# Minibinder mutations against GreA

GreA is a bacterial transcription elongation factor, here from Bacillota. The binding site combined a largely hydrophobic patch with a neighbouring acidic stretch, and the 90-residue helical binder lay across it mainly through its first helix.

Target sequence: MKEYFVTKEHLESMKERLEYLKVTGRTQAAEKIKAARELGDLSENAEYDAAKEEQGFIEQEIRELDEKILHAVIIEENATSDTVSIGSTVTVKFIDDGVEDDEEIEYSILGTTEADVLNNKISNESPLGKALIGKKVNDIIDVETPNGGKVQYKIVKIK

Starting binder: SRRRRRRRLDNMMTLLQAIEVQLKAFLKRADEGDFADINTEEERDFYDDVEDILDEEEKANPELADLVKDVREALKEAREPLEAYEEKNQ

Co-folded model of the target and the binder:
């Protein structure tokens, strides 16, 4: 069984998309197919073929959203908690030989399907994400590096 | 500047590890046939950006060579199911 860890807002977005596809998307695709068929000209089947293809994509997305919603596990929004959780935005500083670097780095901790690493939205399953979960402001965390060393961070802010 | 260089190296290492996790998560979804919410253009753009990062770091930071290799392998593996999905759904 596959679980999808999502925020409440993301789950509601998926439900809204699903409803749109079921109510509006299906109907529009069916109307396009009907209109193309009523023209009755096989030599101009491009609109019919495109409409059928669109219908297929819509039905596929409906199935996939149904499955994701069925297996969704809501991540509680943690706006008032003092600890890092999925959905938190955390500001950290590097620590090198016990000395805090001046530069702050902000990360958002999300579920794996919501990750966008190049925009500092990292999975809770990444080494940094795992190390941050459950920690508090001023905690110092270690992230193991591939070469056997470690990188230290201090948590400056959680929002 | 020694501290700044170390910080840049540590930042890159953390980024590459996070990239690898993201690529492997896509592979797991692809193995299960799960392409819901995939924007193939955005995913391809991400892979291209990652490849540029890997090329640059391979030249600049020999210390990262093993990690770069691991991420590049994951990237190659991820491109295959993405391309297959794109062909089927053009």
């Amino acid at each position: 069984m596959k679980e999808y860890f999502v925020t409440k807002e993301h789950l509601e977005s998926m439900k809204e998309r699903l409803e749109y596809l079921k109510v509006t998307g299906r109907t529009q695709a069916a109307e396009k197919i009907k209109a193309a068929r009523e023209l009755g000209d096989l030599s101009e089947n491009a609109e019919y073929d495109a409409a059928k293809e669109e219908q297929g994509f819509i039905e596929q997305e409906i199935r996939e959203l149904d499955e994701k919603i069925l297996h969704a596990v809501i991540i509680e929004e943690n706006a008032t908690s003092d600890t890092v959780s999925i959905g938190s935005t955390v500001t950290v500083k590097f620590i090198d030989d016990g000395v805090e670097d001046d530069e702050e780095i902000e990360y958002s901790i999300l579920g794996t399907t919501e990750a966008d690493v190049l925009n500092n939205k990292i999975s809770n399953e990444s080494p940094l994400g795992k190390a941050l979960i459950g920690k508090k402001v001023n905690d110092i965390i270690d992230v193991e590096t591939p070469n056997g060393g470690k990188v230290q961070y201090k948590i400056v802010k959680i929002k | 500047s020694r501290r700044r260089r170390r910080r840049r190296l540590d930042n890159m290492m953390t980024l590459l590890q996070a990239i690898e996790v993201q690529l492997k998560a896509f592979l797991k979804r692809a193995d299960e046939g799960d392409f819901a919410d995939i924007n193939t253009e955005e995913e391809r753009d991400f892979y291209d950006d990652v490849e540029d990062i890997l090329d640059e770091e391979e030249k600049a930071n020999p210390e990262l060579a093993d990690l770069v290799k691991d991420v590049r392998e994951a990237l190659k593996e991820a491109r295959e199911p993405l391309e297959a999905y794109e062909e089927k759904n053009q």

All structures and outcomes here were computed, and none was measured. Each variant was compared with its parent, the best design up to that point. Mutations are always in the binder, and GreA residues are marked as the target's.

## R6→K + G33→K + F35→D

R6, in helix 1, formed a salt bridge with target D96. In the following loop, G33 had no steady contact and F35 grazed target E64. The predicted verdict was reduced binding. The variant could not be placed reliably, so the cause stayed unclear.

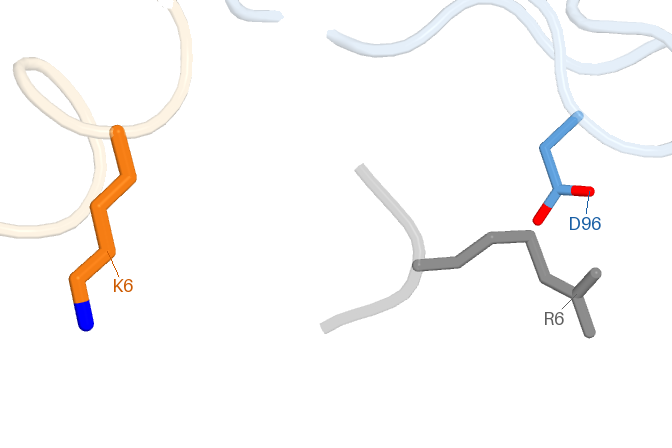
R6→K near target D96, with the variant overlaid on the parent's pose (old side chain gray, new orange, target blue). Each close-up shows one of several predicted models, with close polar atoms joined by dashes; the text goes by what most predictions agree on, which may be fewer bonds.

## Q17→N + E32→R + D49→N

Q17 lay against target P127 and P146 and hydrogen-bonded to the target's E144 backbone. E32 had no lasting contact, and D49, in helix 2, rested on target L118. Following these mutations, the complex was predicted to be less stable. Its pose was uncertain. Asparagine may have been too short at position 17, but that change was not isolated.

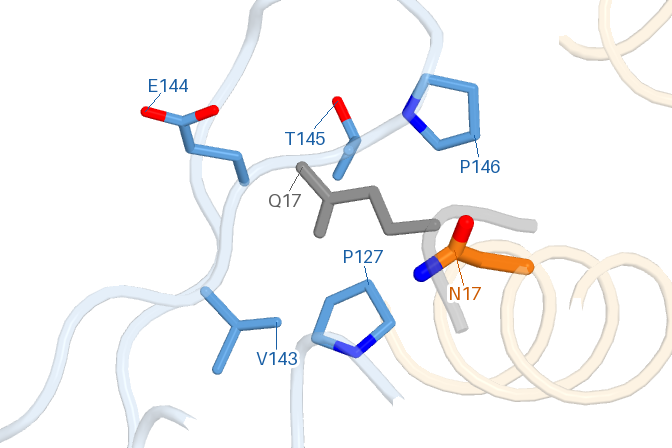
Q17→N beside target P127, E144 and P146.

## T14→V

T14, midway along helix 1, touched target L128 and hydrogen-bonded to target Y153. With valine there, the binder was predicted to bind far more strongly, and it became the parent. V14 nestled against target L128, V151 and Y153. Valine replaces threonine's hydroxyl with a methyl group, which probably suited this hydrophobic pocket better despite the lost hydrogen bond.

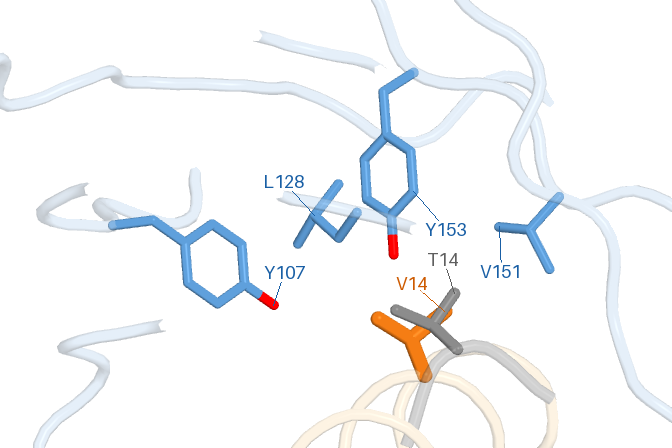
T14→V among target L128, V151 and Y153.

## R7→K + Q17→M + A36→K

R7 lay on target F94 and formed salt bridges with target D101 and E103. Q17 kept its starting contacts, and loop residue A36 touched target L65. The variant was predicted to stick better than its parent and was carried forward. K7 preserved the salt bridges, K36 met target E61, and M17 lay along target P127, T145 and P146. Flexible, nonpolar methionine plausibly suited those prolines, though credit could not be divided among the mutations.

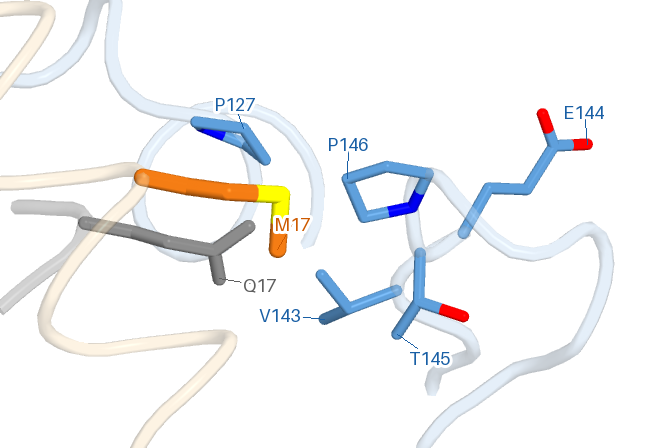
Q17→M beside target P127, T145 and P146.

## D34→Y + F46→A

Loop residue D34 sat near the like charge of target E64, and F46, in helix 2, covered target L118. After these mutations, the binder was expected to bind more loosely. Y34 reached target E61, but A46 hardly met target L118. Losing that hydrophobic cover may have outweighed any relief from repulsion.

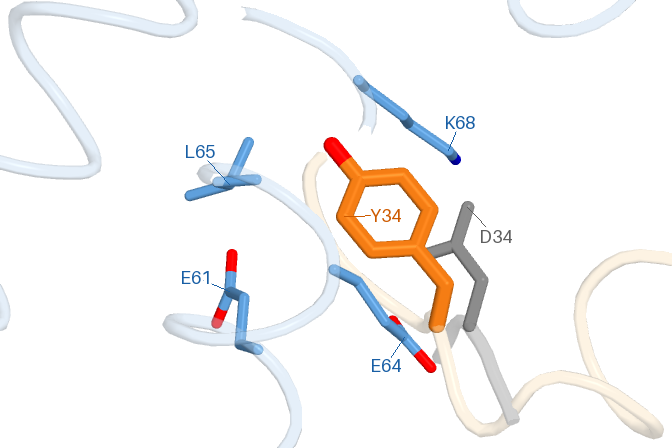
D34→Y near target E61 and E64.

## I19→G + I53→F

I19 rested on target V117, while I53, in helix 2, brushed target L118. The model pointed to far weaker binding than the parent's. The pose shifted, G19 scarcely reached target V117, binder A18 lost it, and F53 found no steady partner. Glycine removes a hydrophobic side chain and tends to destabilize helices, either of which could have contributed.

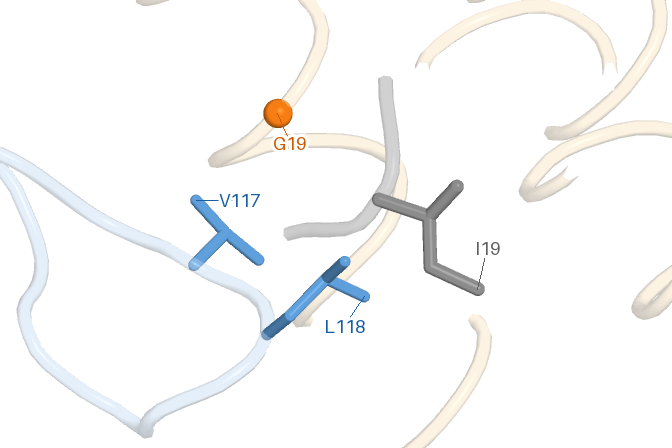
I19→G beside target V117 and L118.

## V14→H + M17→H

V14 occupied the pocket at target L128, V151 and Y153, and M17 ran along target P127, T145 and P146. The computed verdict was greatly reduced binding. No dependable pose emerged. Rigid, polar rings probably fitted these largely nonpolar surfaces poorly.

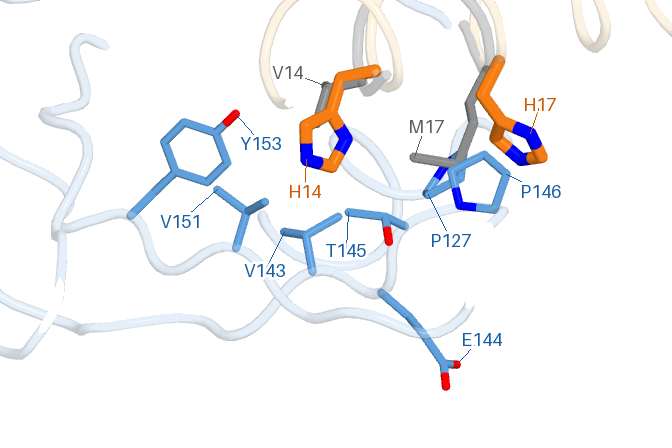
V14→H + M17→H near target P127, P146, V151 and Y153.

## K7→H + A25→I + I53→V

K7 paired with target D101 and E103, while A25 and I53 only skimmed target T112 and L118, respectively. The resulting complex was modelled as less stable. H7 hydrogen-bonded to target D96 but made no salt bridges, I25 met target T112 and E125, and V53 stayed marginal. The pose also shifted, drawing binder V14 off target V151 and Y153. Both that shift and the lost charge were plausible costs.

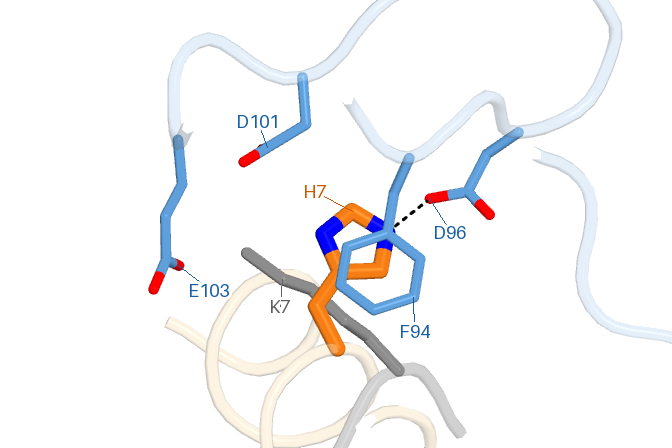
K7→H among target F94, D96, D101 and E103.

## V14→A

V14 sat against target L128, V151 and Y153. With alanine in its place, the binder was predicted to bind far less strongly. A14 only brushed target Y153, suggesting that a nonpolar side chain here also needed enough bulk to fill the pocket.

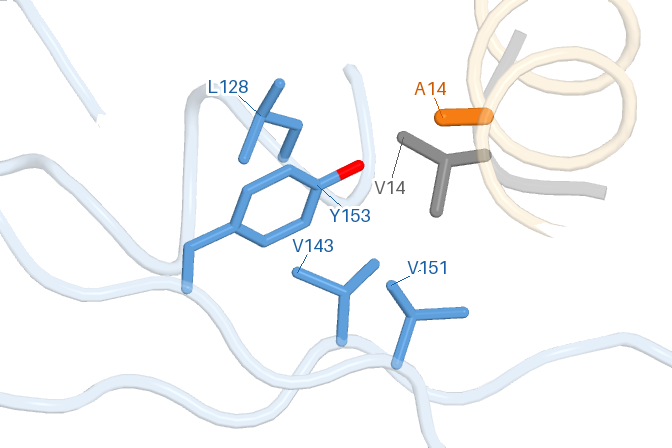
V14→A facing target L128, V151 and Y153.

## K7→R + V14→T

K7 held its salt bridges and V14 its pocket; these mutations restored both starting residues. The variant was predicted to stick worse than its parent. R7 kept the salt bridges, while T14 regained its hydrogen bond to target Y153 but lost target V151. This agreed with the earlier, isolated comparison of threonine and valine.

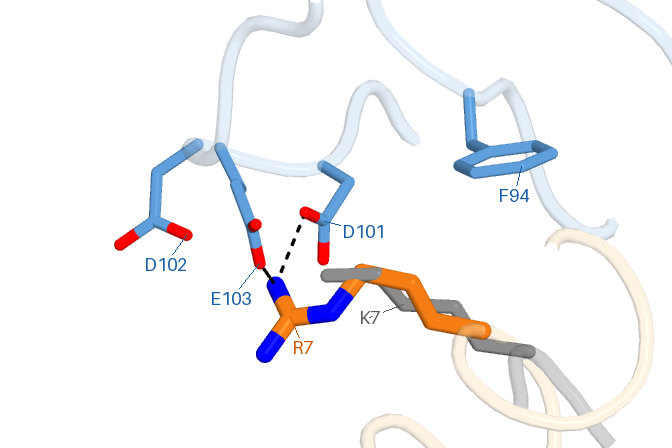
K7→R beside target F94, D101 and E103.

## K7→R + Q22→E + D49→S

K7 faced the acidic stretch, Q22 touched target A115 and V117 and hydrogen-bonded to the latter's backbone, and D49 lay on target L118. Afterwards, the binder was expected to hold more loosely. R7 retained the salt bridges and E22 added a hydrogen bond to the target's D116 backbone, but S49 nearly lost target L118 and binder M17 left target T145. A negative charge beside target D116 may have been unfavorable, though the contacts did not settle the cause.

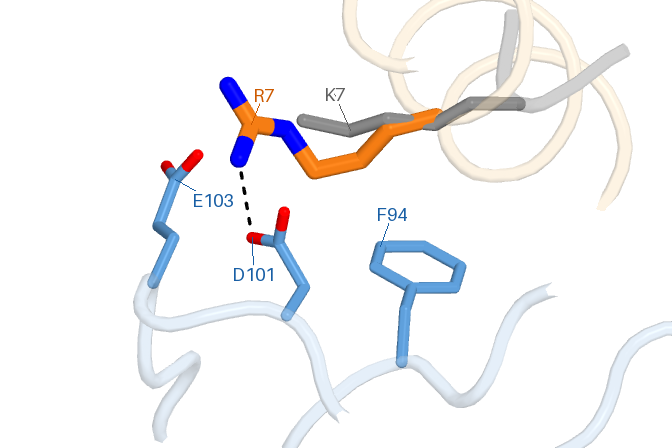
K7→R with target F94, D101 and E103.

## R6→Y + I53→V

In this parent, R6 made only slight contact with target D96, as did I53 with target L118. Binding was predicted to be weaker than the parent's. Neither new residue held a steady contact, binder K7 lost its salt bridge to target E103, and binder M17 lost target T145. Removing a positive charge near the acidic stretch may have mattered.

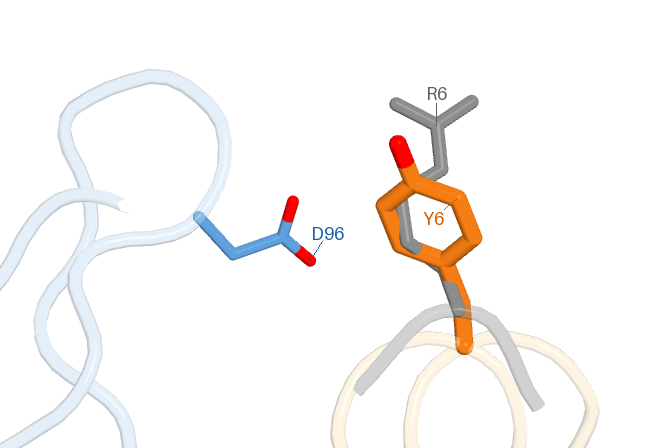
R6→Y near target D96.

## L15→K + K36→A

L15 lightly touched target V117 and L118, and K36 leaned on target E61. The predicted verdict was essentially unchanged binding, and the parent was kept. K15 still grazed target V117, A36 had no steady contact, and binder Q22 gained a hydrogen bond to the target's A115 backbone. Neither old side chain appeared essential.

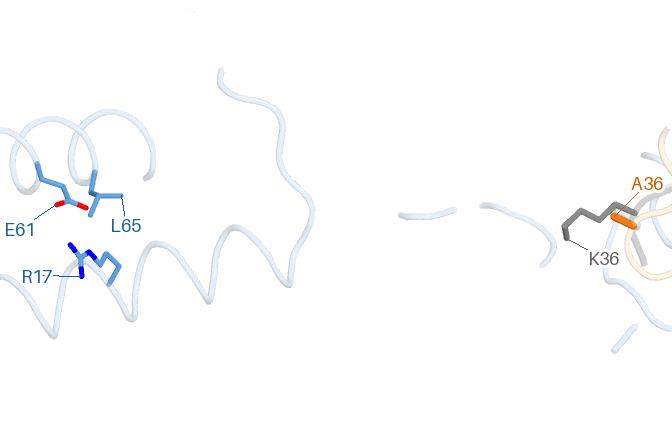
K36→A near target E61 and L65.

## L15→F + D49→G

L15 fell just short of firm contact with target V117 and L118, while D49 touched the latter. Following these mutations, the complex was predicted to be more stable, and the variant became the parent. F15 settled onto both residues as G49 largely withdrew. Binder V14 also reached target V143, R3 met target D96, and Q22 hydrogen-bonded to the target's A115 backbone. The larger ring probably filled a gap, although its effect was not separated from glycine's.

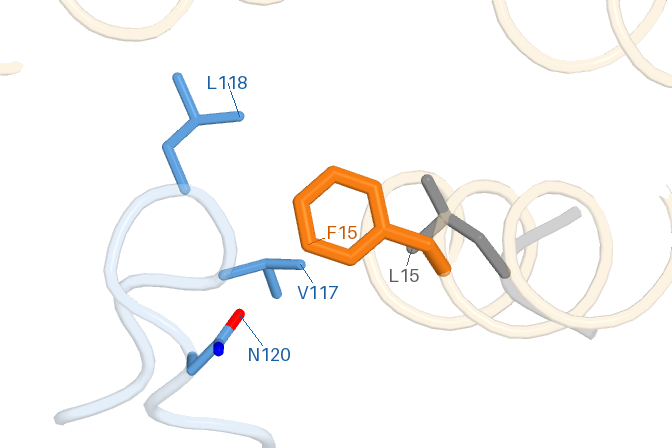
L15→F beside target V117 and L118.

## R3→Y

R3, at the start of helix 1, lay against target D96. With tyrosine there, the binder was predicted to bind about as strongly, so R3 stayed. Y3 touched target F94, D96 and D101 and hydrogen-bonded to D101. These contacts may merely have offset the lost charge.

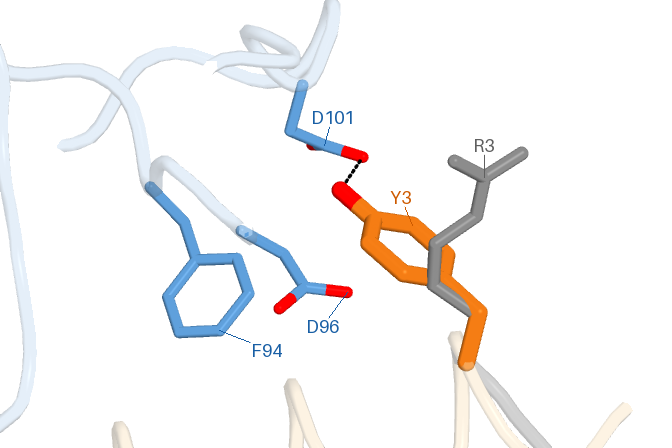
R3→Y near target F94, D96 and D101, with the parent overlaid on the new pose.

## The resulting binder

The best design carried R7→K + T14→V + L15→F + Q17→M + A36→K + D49→G. It was predicted to bind far better than the start, with a confidently modelled interface.

Final binder: SRRRRRKRLDNMMVFLMAIEVQLKAFLKRADEGDFKDINTEEERDFYDGVEDILDEEEKANPELADLVKDVREALKEAREPLEAYEEKNQ

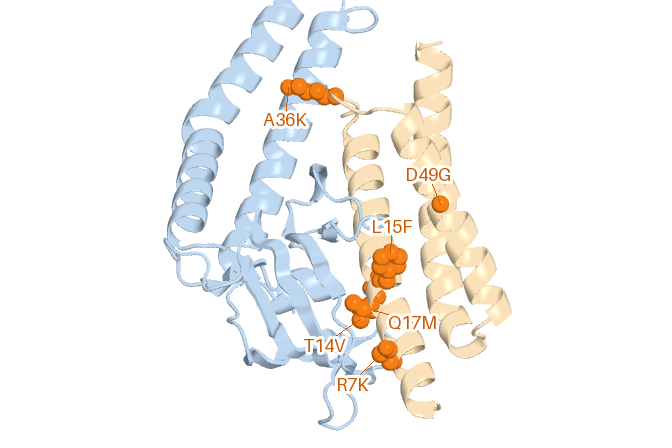
The final complex, with the target pale blue, the binder pale orange and side chains that differ from the start as orange spheres.

## What GreA wants from a binder

The predictions favored a hydrophobic face on helix 1, anchored by valine at position 14 against target L128, V143, V151 and Y153. Alanine and threonine did worse there. With less certainty, since these positions changed alongside others, they favored methionine at 17 beside target P127 and P146, and sizeable nonpolar side chains at 15, 19 and 46 over target V117 and L118.

Around that core, the favored design kept positive charges at binder positions 6 and 7 facing target D96, D97, D101 and E103, and neutral Q22 hydrogen-bonding to the target backbone. Binder positions 3 and 36 appeared tolerant. The predictions argued against shrinking the core side chains, putting polar rings into the core, or removing the charges at 6 and 7.